# Fitting a nanobody to a bacterial DNA ligase

The starting design is a nanobody that rests all three of its binding loops, the CDRs, against a bacterial ATP-dependent DNA ligase.

Target sequence: MRGDWWKWKLDPLAVDAVLVYAQSGSGRRASLFTDYTFAVWHDGALVPFCKAYSGLTDAELAEVDRFVRAHTLERFGPVRAVTPELVFEIGFEGIARSRRHKSGVAVRFPRILRWRRDKQPEGADHLSALEVLLGA

Starting nanobody: QVQLVQSGGGLVQAGGSLRLSCAASVRLLQLISMGWYRQAPGKQRELVADITDFIGINYADSGKGRFTISRDNAKNTVYLQMNRLKPEDTAVYYCHARLMRRGLEDAWGQGTQVTVSS

Here is the predicted structure of the unmutated complex.
């Protein structure tokens, strides 16, 4: 009875991306850095393409928060740039070209699917992977 | 490496205006920030203005209300419009950019002299 819903999930939109910025959350999480910015590679530089703050457990959020506090490269107002070490699989429900974002794309409803502890940052995806998803 | 090529600058009387330009050798999307610093003789280099993704535009107090930073992504260029210039604005102005690779990396332009006569 849920075959159409299951069938829709066969082709998820996702990329592996590097955590590059963090900002403190809101509400009950206001004391933690939980608002994350993720980047993909382009010509040897990490290019931010989305923000996400859902998809990690409370234990994982605490662990990432400790990393952010210990590995801050610089503060830009309320935002911290962090050492680009942590890789996450980011899933989203849609992707479109956007002139409003420097990456040239906007993703719809991004979520953290999993922490890719098995990947070094060099193994994260490139901007071309997002462009392939646009063209599909 | 990222190359930053500056243009503009020169001599201007107090009250005048100048526009500085800085062209990057890469697309601006690769840069997390671009901005302008200045250094007067005998002083340390100081921030004038920058544009940082996710933060927006930041101005140092010395030029706030008189200076405007902007960018043109199609030309890979950042501008500093300086109005109502004062002799105290006399300095070498440096374009600066940051990008993320294995850590934060800086790139600097060659510098351009701005001289404001009284």
């Amino acid at each position: 009875m849920r075959g159409d819903w299951w069938k829709w999930k066969l082709d998820p939109l996702a990329v592996d991306a590097v955590l590059v910025y963090a900002q403190s959350g809101s509400g009950r999480r206001a004391s933690l850095f939980t608002d994350y910015t993720f980047a993909v590679w382009h010509d040897g530089a990490l290019v931010p393409f989305c923000k996400a703050y859902s998809g990690l457990t409370d234990a994982e959020l605490a662990e990432v928060d400790r990393f952010v506090r210990a590995h801050t490269l610089e503060r830009f107002g309320p935002v911290r740039a962090v050492t680009p070490e942590l890789v996450f699989e980011i899933g989203f429900e849609g992707i479109a070209r956007s002139r409003r974002h420097k990456s040239g794309v906007a993703v719809r409803f991004p979520r953290i699917l999993r922490w890719r502890r098995d990947k070094q940052p060099e193994g994260a995806d490139h901007l071309s992977a997002l462009e392939v998803l646009l063209g599909a | 490496q990222v190359q930053l090529v500056q243009s503009g600058g020169g001599l201007v009387q107090a009250g005048g205006s100048l526009r500085l330009s800085c062209a990057a050798s890469v697309r601006l999307l690769q840069l997390i920030s671009m901005g302008w610093y200045r250094q007067a003789p005998g002083k340390q280099r100081e921030l004038v203005a920058d544009i940082t993704d996710f933060i927006g535009i930041n101005y140092a107090d010395s030029g706030k209300g008189r200076f405007t930073i902007s960018r043109d992504n199609a030309k890979n260029t950042v501008y500093l419009q300086m109005n109502r210039l004062k002799p105290e604005d006399t300095a070498v102005y440096y374009c600066h950019a940051r990008l993320m690779r294995r850590g934060l990396e800086d790139a600097w332009g060659q510098g351009t002299q701005v001289t404001v006569s009284s």

Numbering runs sequentially along each chain, without an antibody scheme. CDR1 lies against target H42, V47 and K102, while CDR2 reaches target Y21, F76, V79 and K102. In CDR3, M100 sits among target V20, L46, L73 and P84, and R98 and R102 form salt bridges with target E74 and E122.

All structures and binding outcomes here are computer predictions, not measurements. Each design makes one or two replacements in the template, meaning the best nanobody so far.

## The charged contacts

Problem: R98 in CDR3 pairs with target E74. What does R98D do?

Solution: The design is predicted to bind far worse, and it has no reliable placement on the target. Putting a negative charge near the glutamate probably creates repulsion.

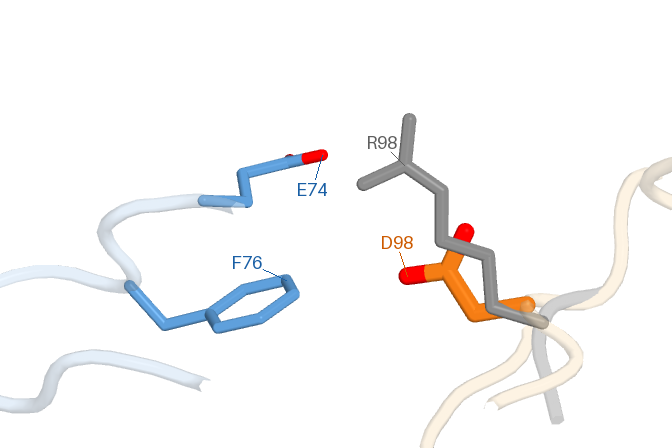
R98D laid onto the template's pose near target E74 and F76, with the old side chain gray, the new one orange and target residues blue. Dashes in these pictures mark polar contacts in a single prediction; some don't hold up in repeat predictions, and the text doesn't count them.

Problem: D53 in CDR2 lies against target K102 and forms a salt bridge with it, while R98 pairs with target E74. How do D53Y and R98Y fare together?

Solution: They are predicted to be strongly deleterious, again leaving the binding position uncertain. Two charge pairs give way to bulky rings, and either replacement could be responsible.

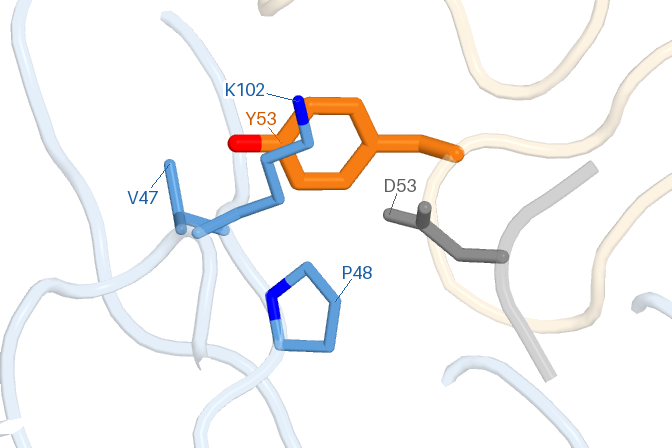
D53Y beside target V47, P48 and K102.

## The aromatic patch and the H42 turn

Problem: F54 in CDR2 leans on target Y21. What follows from F54V?

Solution: This design is predicted to bind far more tightly and becomes the template. V54 touches target Y21, F76 and V79, and binder L29 gains a backbone hydrogen bond to target K102, although binder I32 and T52 lose contacts. The compact valine may let the loops settle more comfortably.

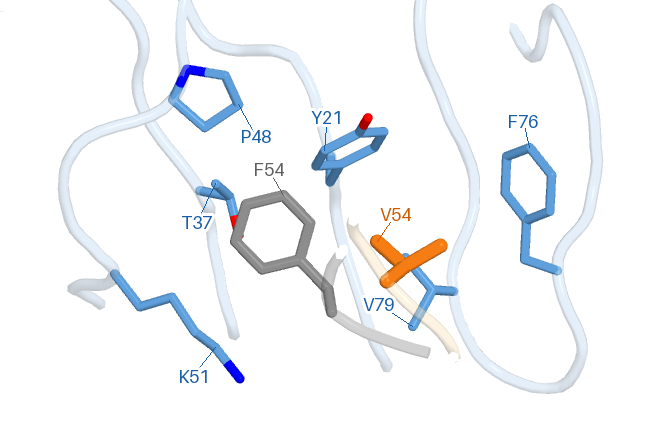
F54V among target Y21, F76, V79 and their neighbors.

Problem: Q30 in CDR1 now touches target H42 and A45 and hydrogen bonds to the D43 backbone, while T52 in CDR2 has no consistent partner. What about Q30L with T52N?

Solution: The pair is superior by the score, and both replacements are carried forward. L30 lies against target H42 and D43, N52 grazes target F76, and binder I32 now meets that ring too. This comparison cannot divide the credit.

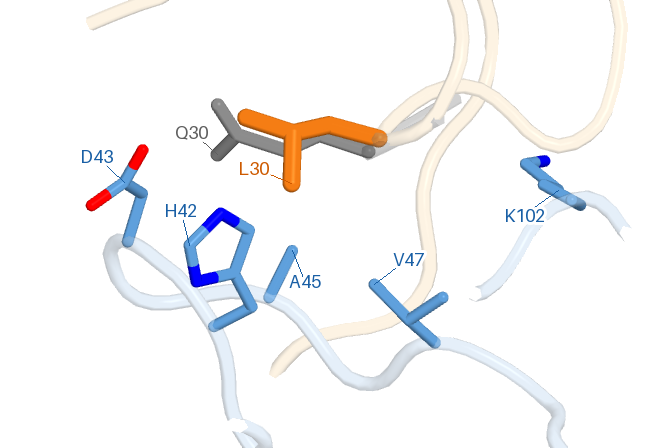
Q30L near target H42, D43 and A45.

Problem: Binder L30 rests on target H42 and D43. How does L30F compare?

Solution: Predicted binding is much weaker. F30 keeps target H42 but loses D43, suggesting that a rigid ring fits this turn less well than leucine.

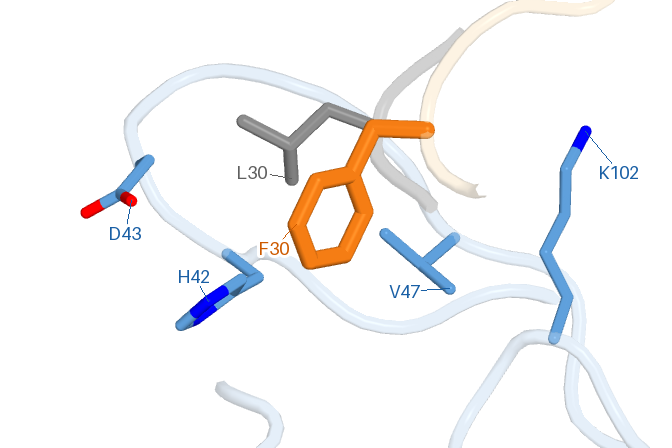
L30F beside target H42 and D43.

## The hydrophobic patch around L46

Problem: Binder V54 touches target Y21, F76 and V79. Binder M100 contacts target V20, L46, L73 and P84, sharing a backbone hydrogen bond with L46. What do V54M and M100I do?

Solution: Together they are predicted to be neutral, so the template stays. M54 lacks the contact with target F76, while I100 trades target L73 for Y21 and keeps the backbone bond. Both sites seem to tolerate another nonpolar chain, though opposing effects could cancel.

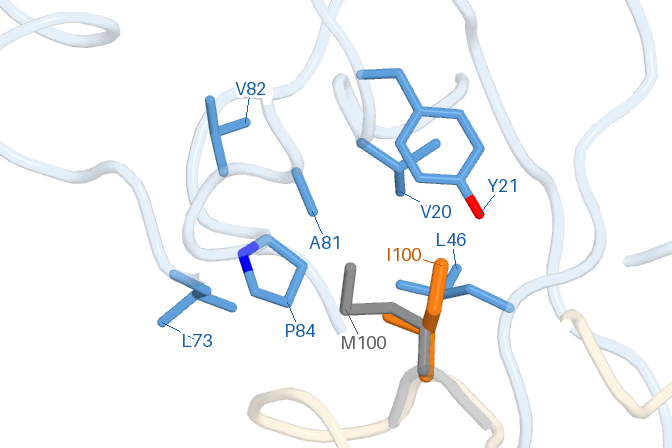
M100I among target V20, Y21, L46, L73 and P84.

## Along K102 and F76

Problem: In CDR1, R27 has no lasting target contact, and L31 hydrogen bonds to target K102 through its backbone. What is the effect of R27Y with L31M?

Solution: The design is far inferior by the score. Y27 finds no partner and M31 keeps the bond, so the contacts do not explain the drop.

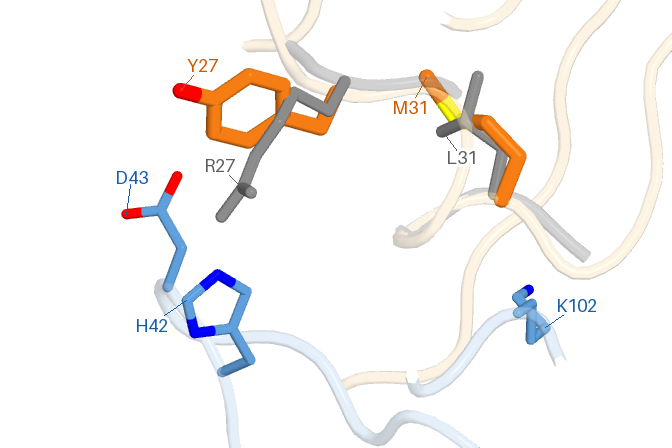
R27Y and L31M with target H42, D43 and K102.

Problem: Binder L30 sits against target H42 and the acidic D43. How does L30R fare?

Solution: It is predicted to bind worse. R30 touches target D43 and bonds to its backbone, but forms no salt bridge and leaves H42. Despite new contacts elsewhere, binder L29 loses its bond to target K102, and binder I32 and V54 lose target F76. Those losses may outweigh the gains.

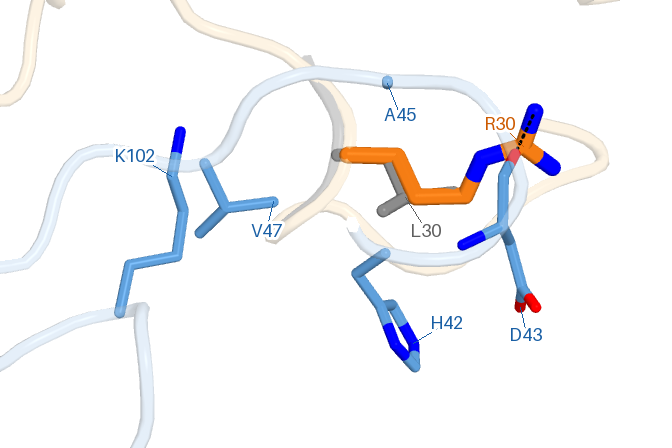
L30R near target H42, D43 and K102.

Problem: Binder L31 holds target K102 through a backbone hydrogen bond. What happens with L31I?

Solution: Predicted binding is essentially unchanged. I31 keeps the bond, as is plausible when a similar side chain is placed on a main-chain contact.

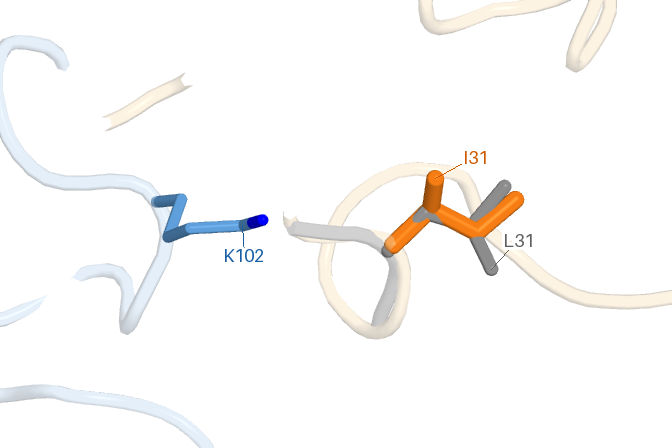
L31I beside target K102.

Problem: I55 in CDR2 rests on target F76. What does I55L change?

Solution: The replacement is predicted to be neutral. L55 still meets the ring, although binder I32 loses it. Either branched hydrophobic side chain appears adequate here.

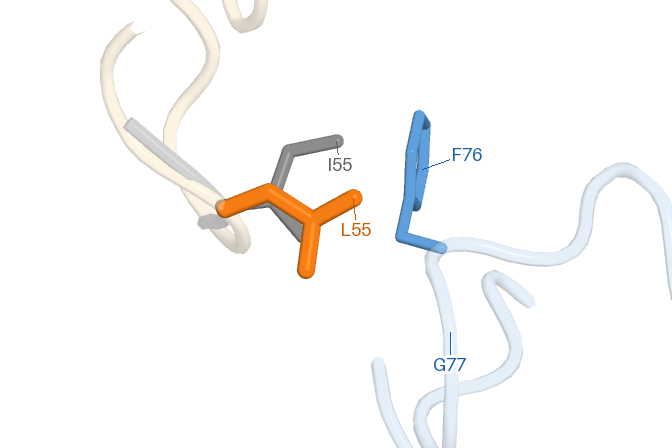
I55L next to target F76 and G77.

Problem: I32 in CDR1 and I55 in CDR2 both touch target F76. How do I32K and I55F perform?

Solution: The combination is predicted to bind more weakly. K32 leaves target F76 for Y21 and a salt bridge with E74, while F55 stays on target F76. Partly burying a charge or crowding the ring could be costly, but the two effects are not separated.

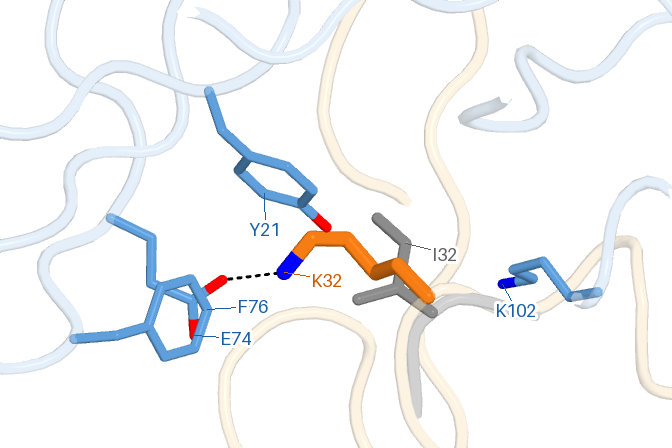
I32K among target Y21, E74, F76 and K102.

Problem: L29 in CDR1 contacts target V47 and K102, with a backbone hydrogen bond to the lysine. What comes of L29Y?

Solution: By the score, it is level with the template. Y29 keeps the backbone bond but turns to target H42, touching it and hydrogen bonding to it. The new contacts may simply offset the old.

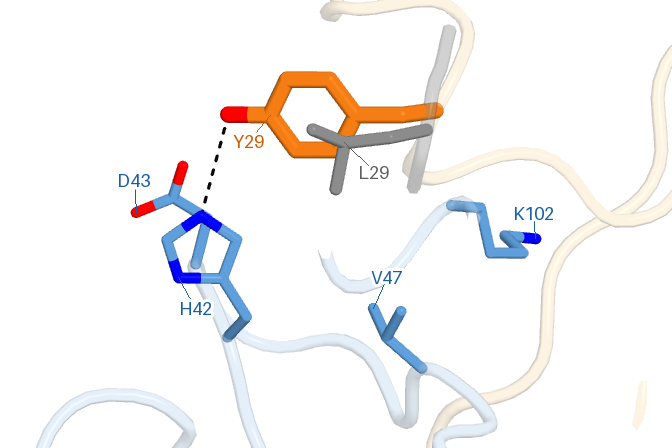
L29Y near target H42, V47 and K102.

Problem: Binder L29 touches target V47 and K102, and binder N52 skims target F76. What about L29M with N52F?

Solution: This pair is predicted to be deleterious. M29 reaches target H42, K102 and S103, giving up V47 and the backbone bond. F52 settles on target F76 as binder I32 and V54 lose it, so the added ring may displace its neighbors. Either replacement could carry the cost.

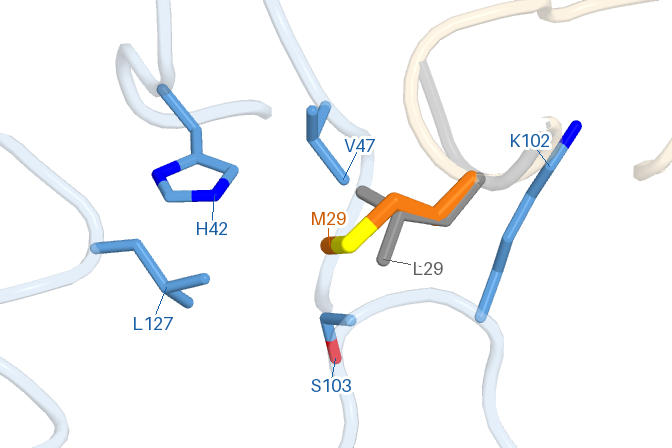
L29M with target H42, V47, K102 and S103.

## The flanks of CDR3

Problem: Binder L99 only brushes target A45. How does L99Y compare?

Solution: The design is predicted to bind about as well as the template, which stays. Y99 has no persistent target contact, so its ring probably adds little. Nearby, binder L30 gains target A45, and binder R101 loses a hydrogen bond to the target G44 backbone.

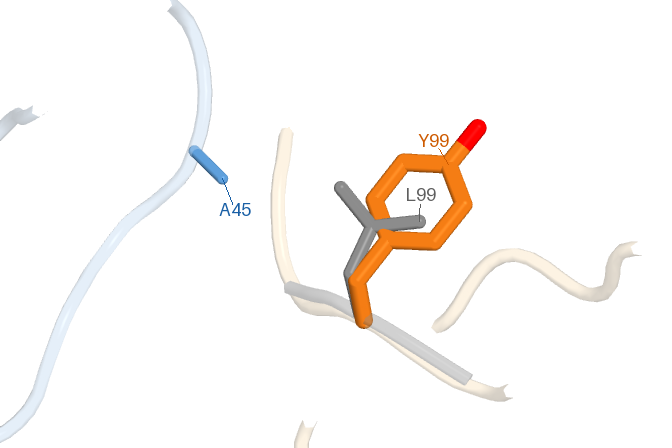
L99Y near target A45.

Problem: Binder L99 and G103 make only glancing contacts, the first with target A45 and the second with target L73 and P84. What do L99F and G103I do?

Solution: They are predicted to be strongly deleterious. F99 finds no steady partner, I103 just grazes target L73, and binder M100 loses that leucine. Glycine may permit a loop shape that isoleucine resists, although G103I is not tested alone.

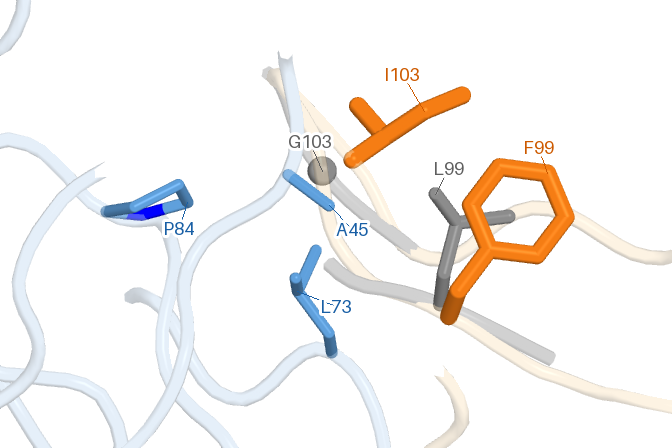
L99F and G103I with target A45, L73 and P84.

Problem: Binder R98 forms its salt bridge with target E74. What follows from R98L?

Solution: The replacement is predicted to be beneficial and joins the template. L98 gives up the salt bridge and lies against target F76, while binder L30 gains target A45. Covering the aromatic ring may be worth more than a charge pair that competes with water. The poor showing of R98D therefore likely reflects the added acid more than the lost bridge.

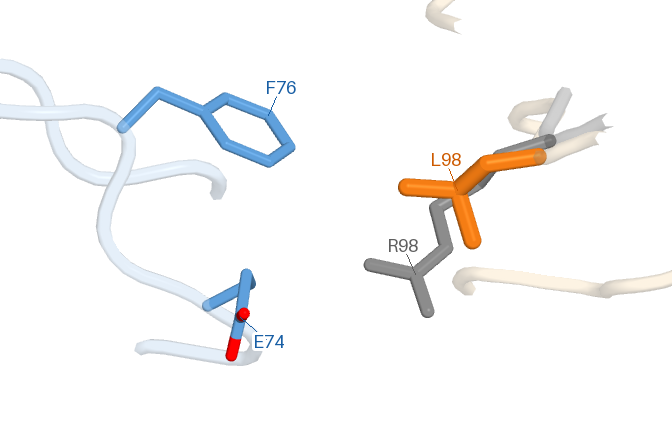
R98L beside target E74 and F76.

## CDR2 against the aromatic patch

Problem: Binder N52 lightly touches target F76. What happens when N52T restores the starting residue?

Solution: The design is inferior by the score, even though T52 makes fuller contact with target F76. This isolates a preference for asparagine in the current template, which the contacts do not explain.

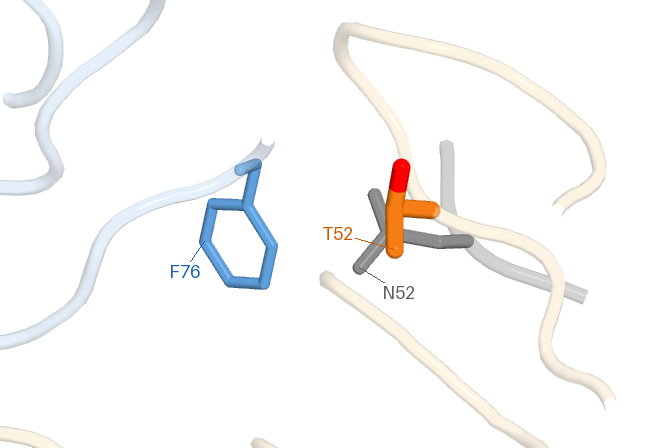
N52T next to target F76.

Problem: Binder V54 meets target Y21, F76 and V79. How does the reversal V54F fare?

Solution: It is predicted to bind more weakly. F54 touches the same three residues, so the difference presumably lies in how comfortably its larger ring fits among them.

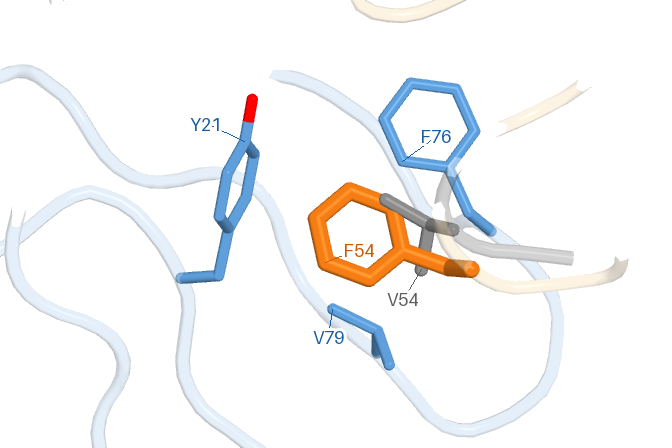
V54F among target Y21, F76 and V79.

## The whole interface

The best design carries Q30L, T52N, F54V and R98L. It is predicted to bind far better than the starting nanobody, with a confidently modelled interface.

Final nanobody: QVQLVQSGGGLVQAGGSLRLSCAASVRLLLLISMGWYRQAPGKQRELVADINDVIGINYADSGKGRFTISRDNAKNTVYLQMNRLKPEDTAVYYCHALLMRRGLEDAWGQGTQVTVSS

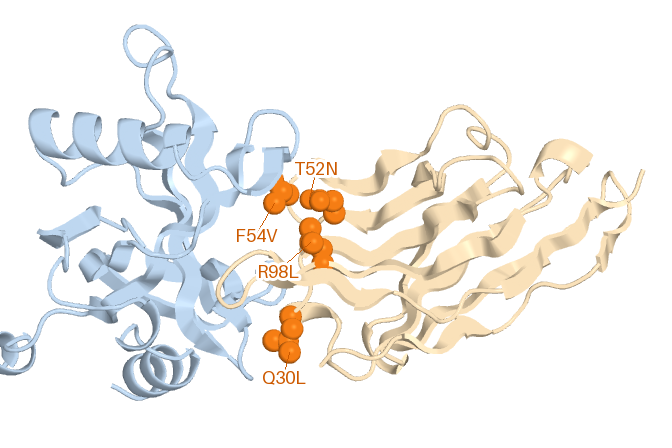
The final complex, with the target pale blue, the binder pale orange and side chains that differ from the start as orange spheres.

The predictions favor a cluster of modest, branched hydrophobic side chains around target F76, supplied by binder I32, V54, I55 and L98. Valine at 54, which also reaches target Y21 and V79, and leucine at 98 each have support from single replacements. So does asparagine at 52, on the cluster's edge.

In CDR1, the predictions favor leucine over phenylalanine or arginine at position 30, facing target H42 and D43. Target K102 is held by the backbones of binder L29 and L31 and the negative charge of binder D53. In CDR3, a nonpolar side chain at 100 covers the patch around target L46, while binder R101 meets target G44 and A45 and binder R102 pairs with target E122. Those two arginines are never varied, so their importance is untested.

The clearest things to avoid are an acid at binder position 98 and phenylalanine at 30 or 54. Paired replacements also suggest caution about changing binder R27, D53 or G103. On this surface, the predictions tend to reward a well-fitting side chain more than extra bulk or another salt bridge.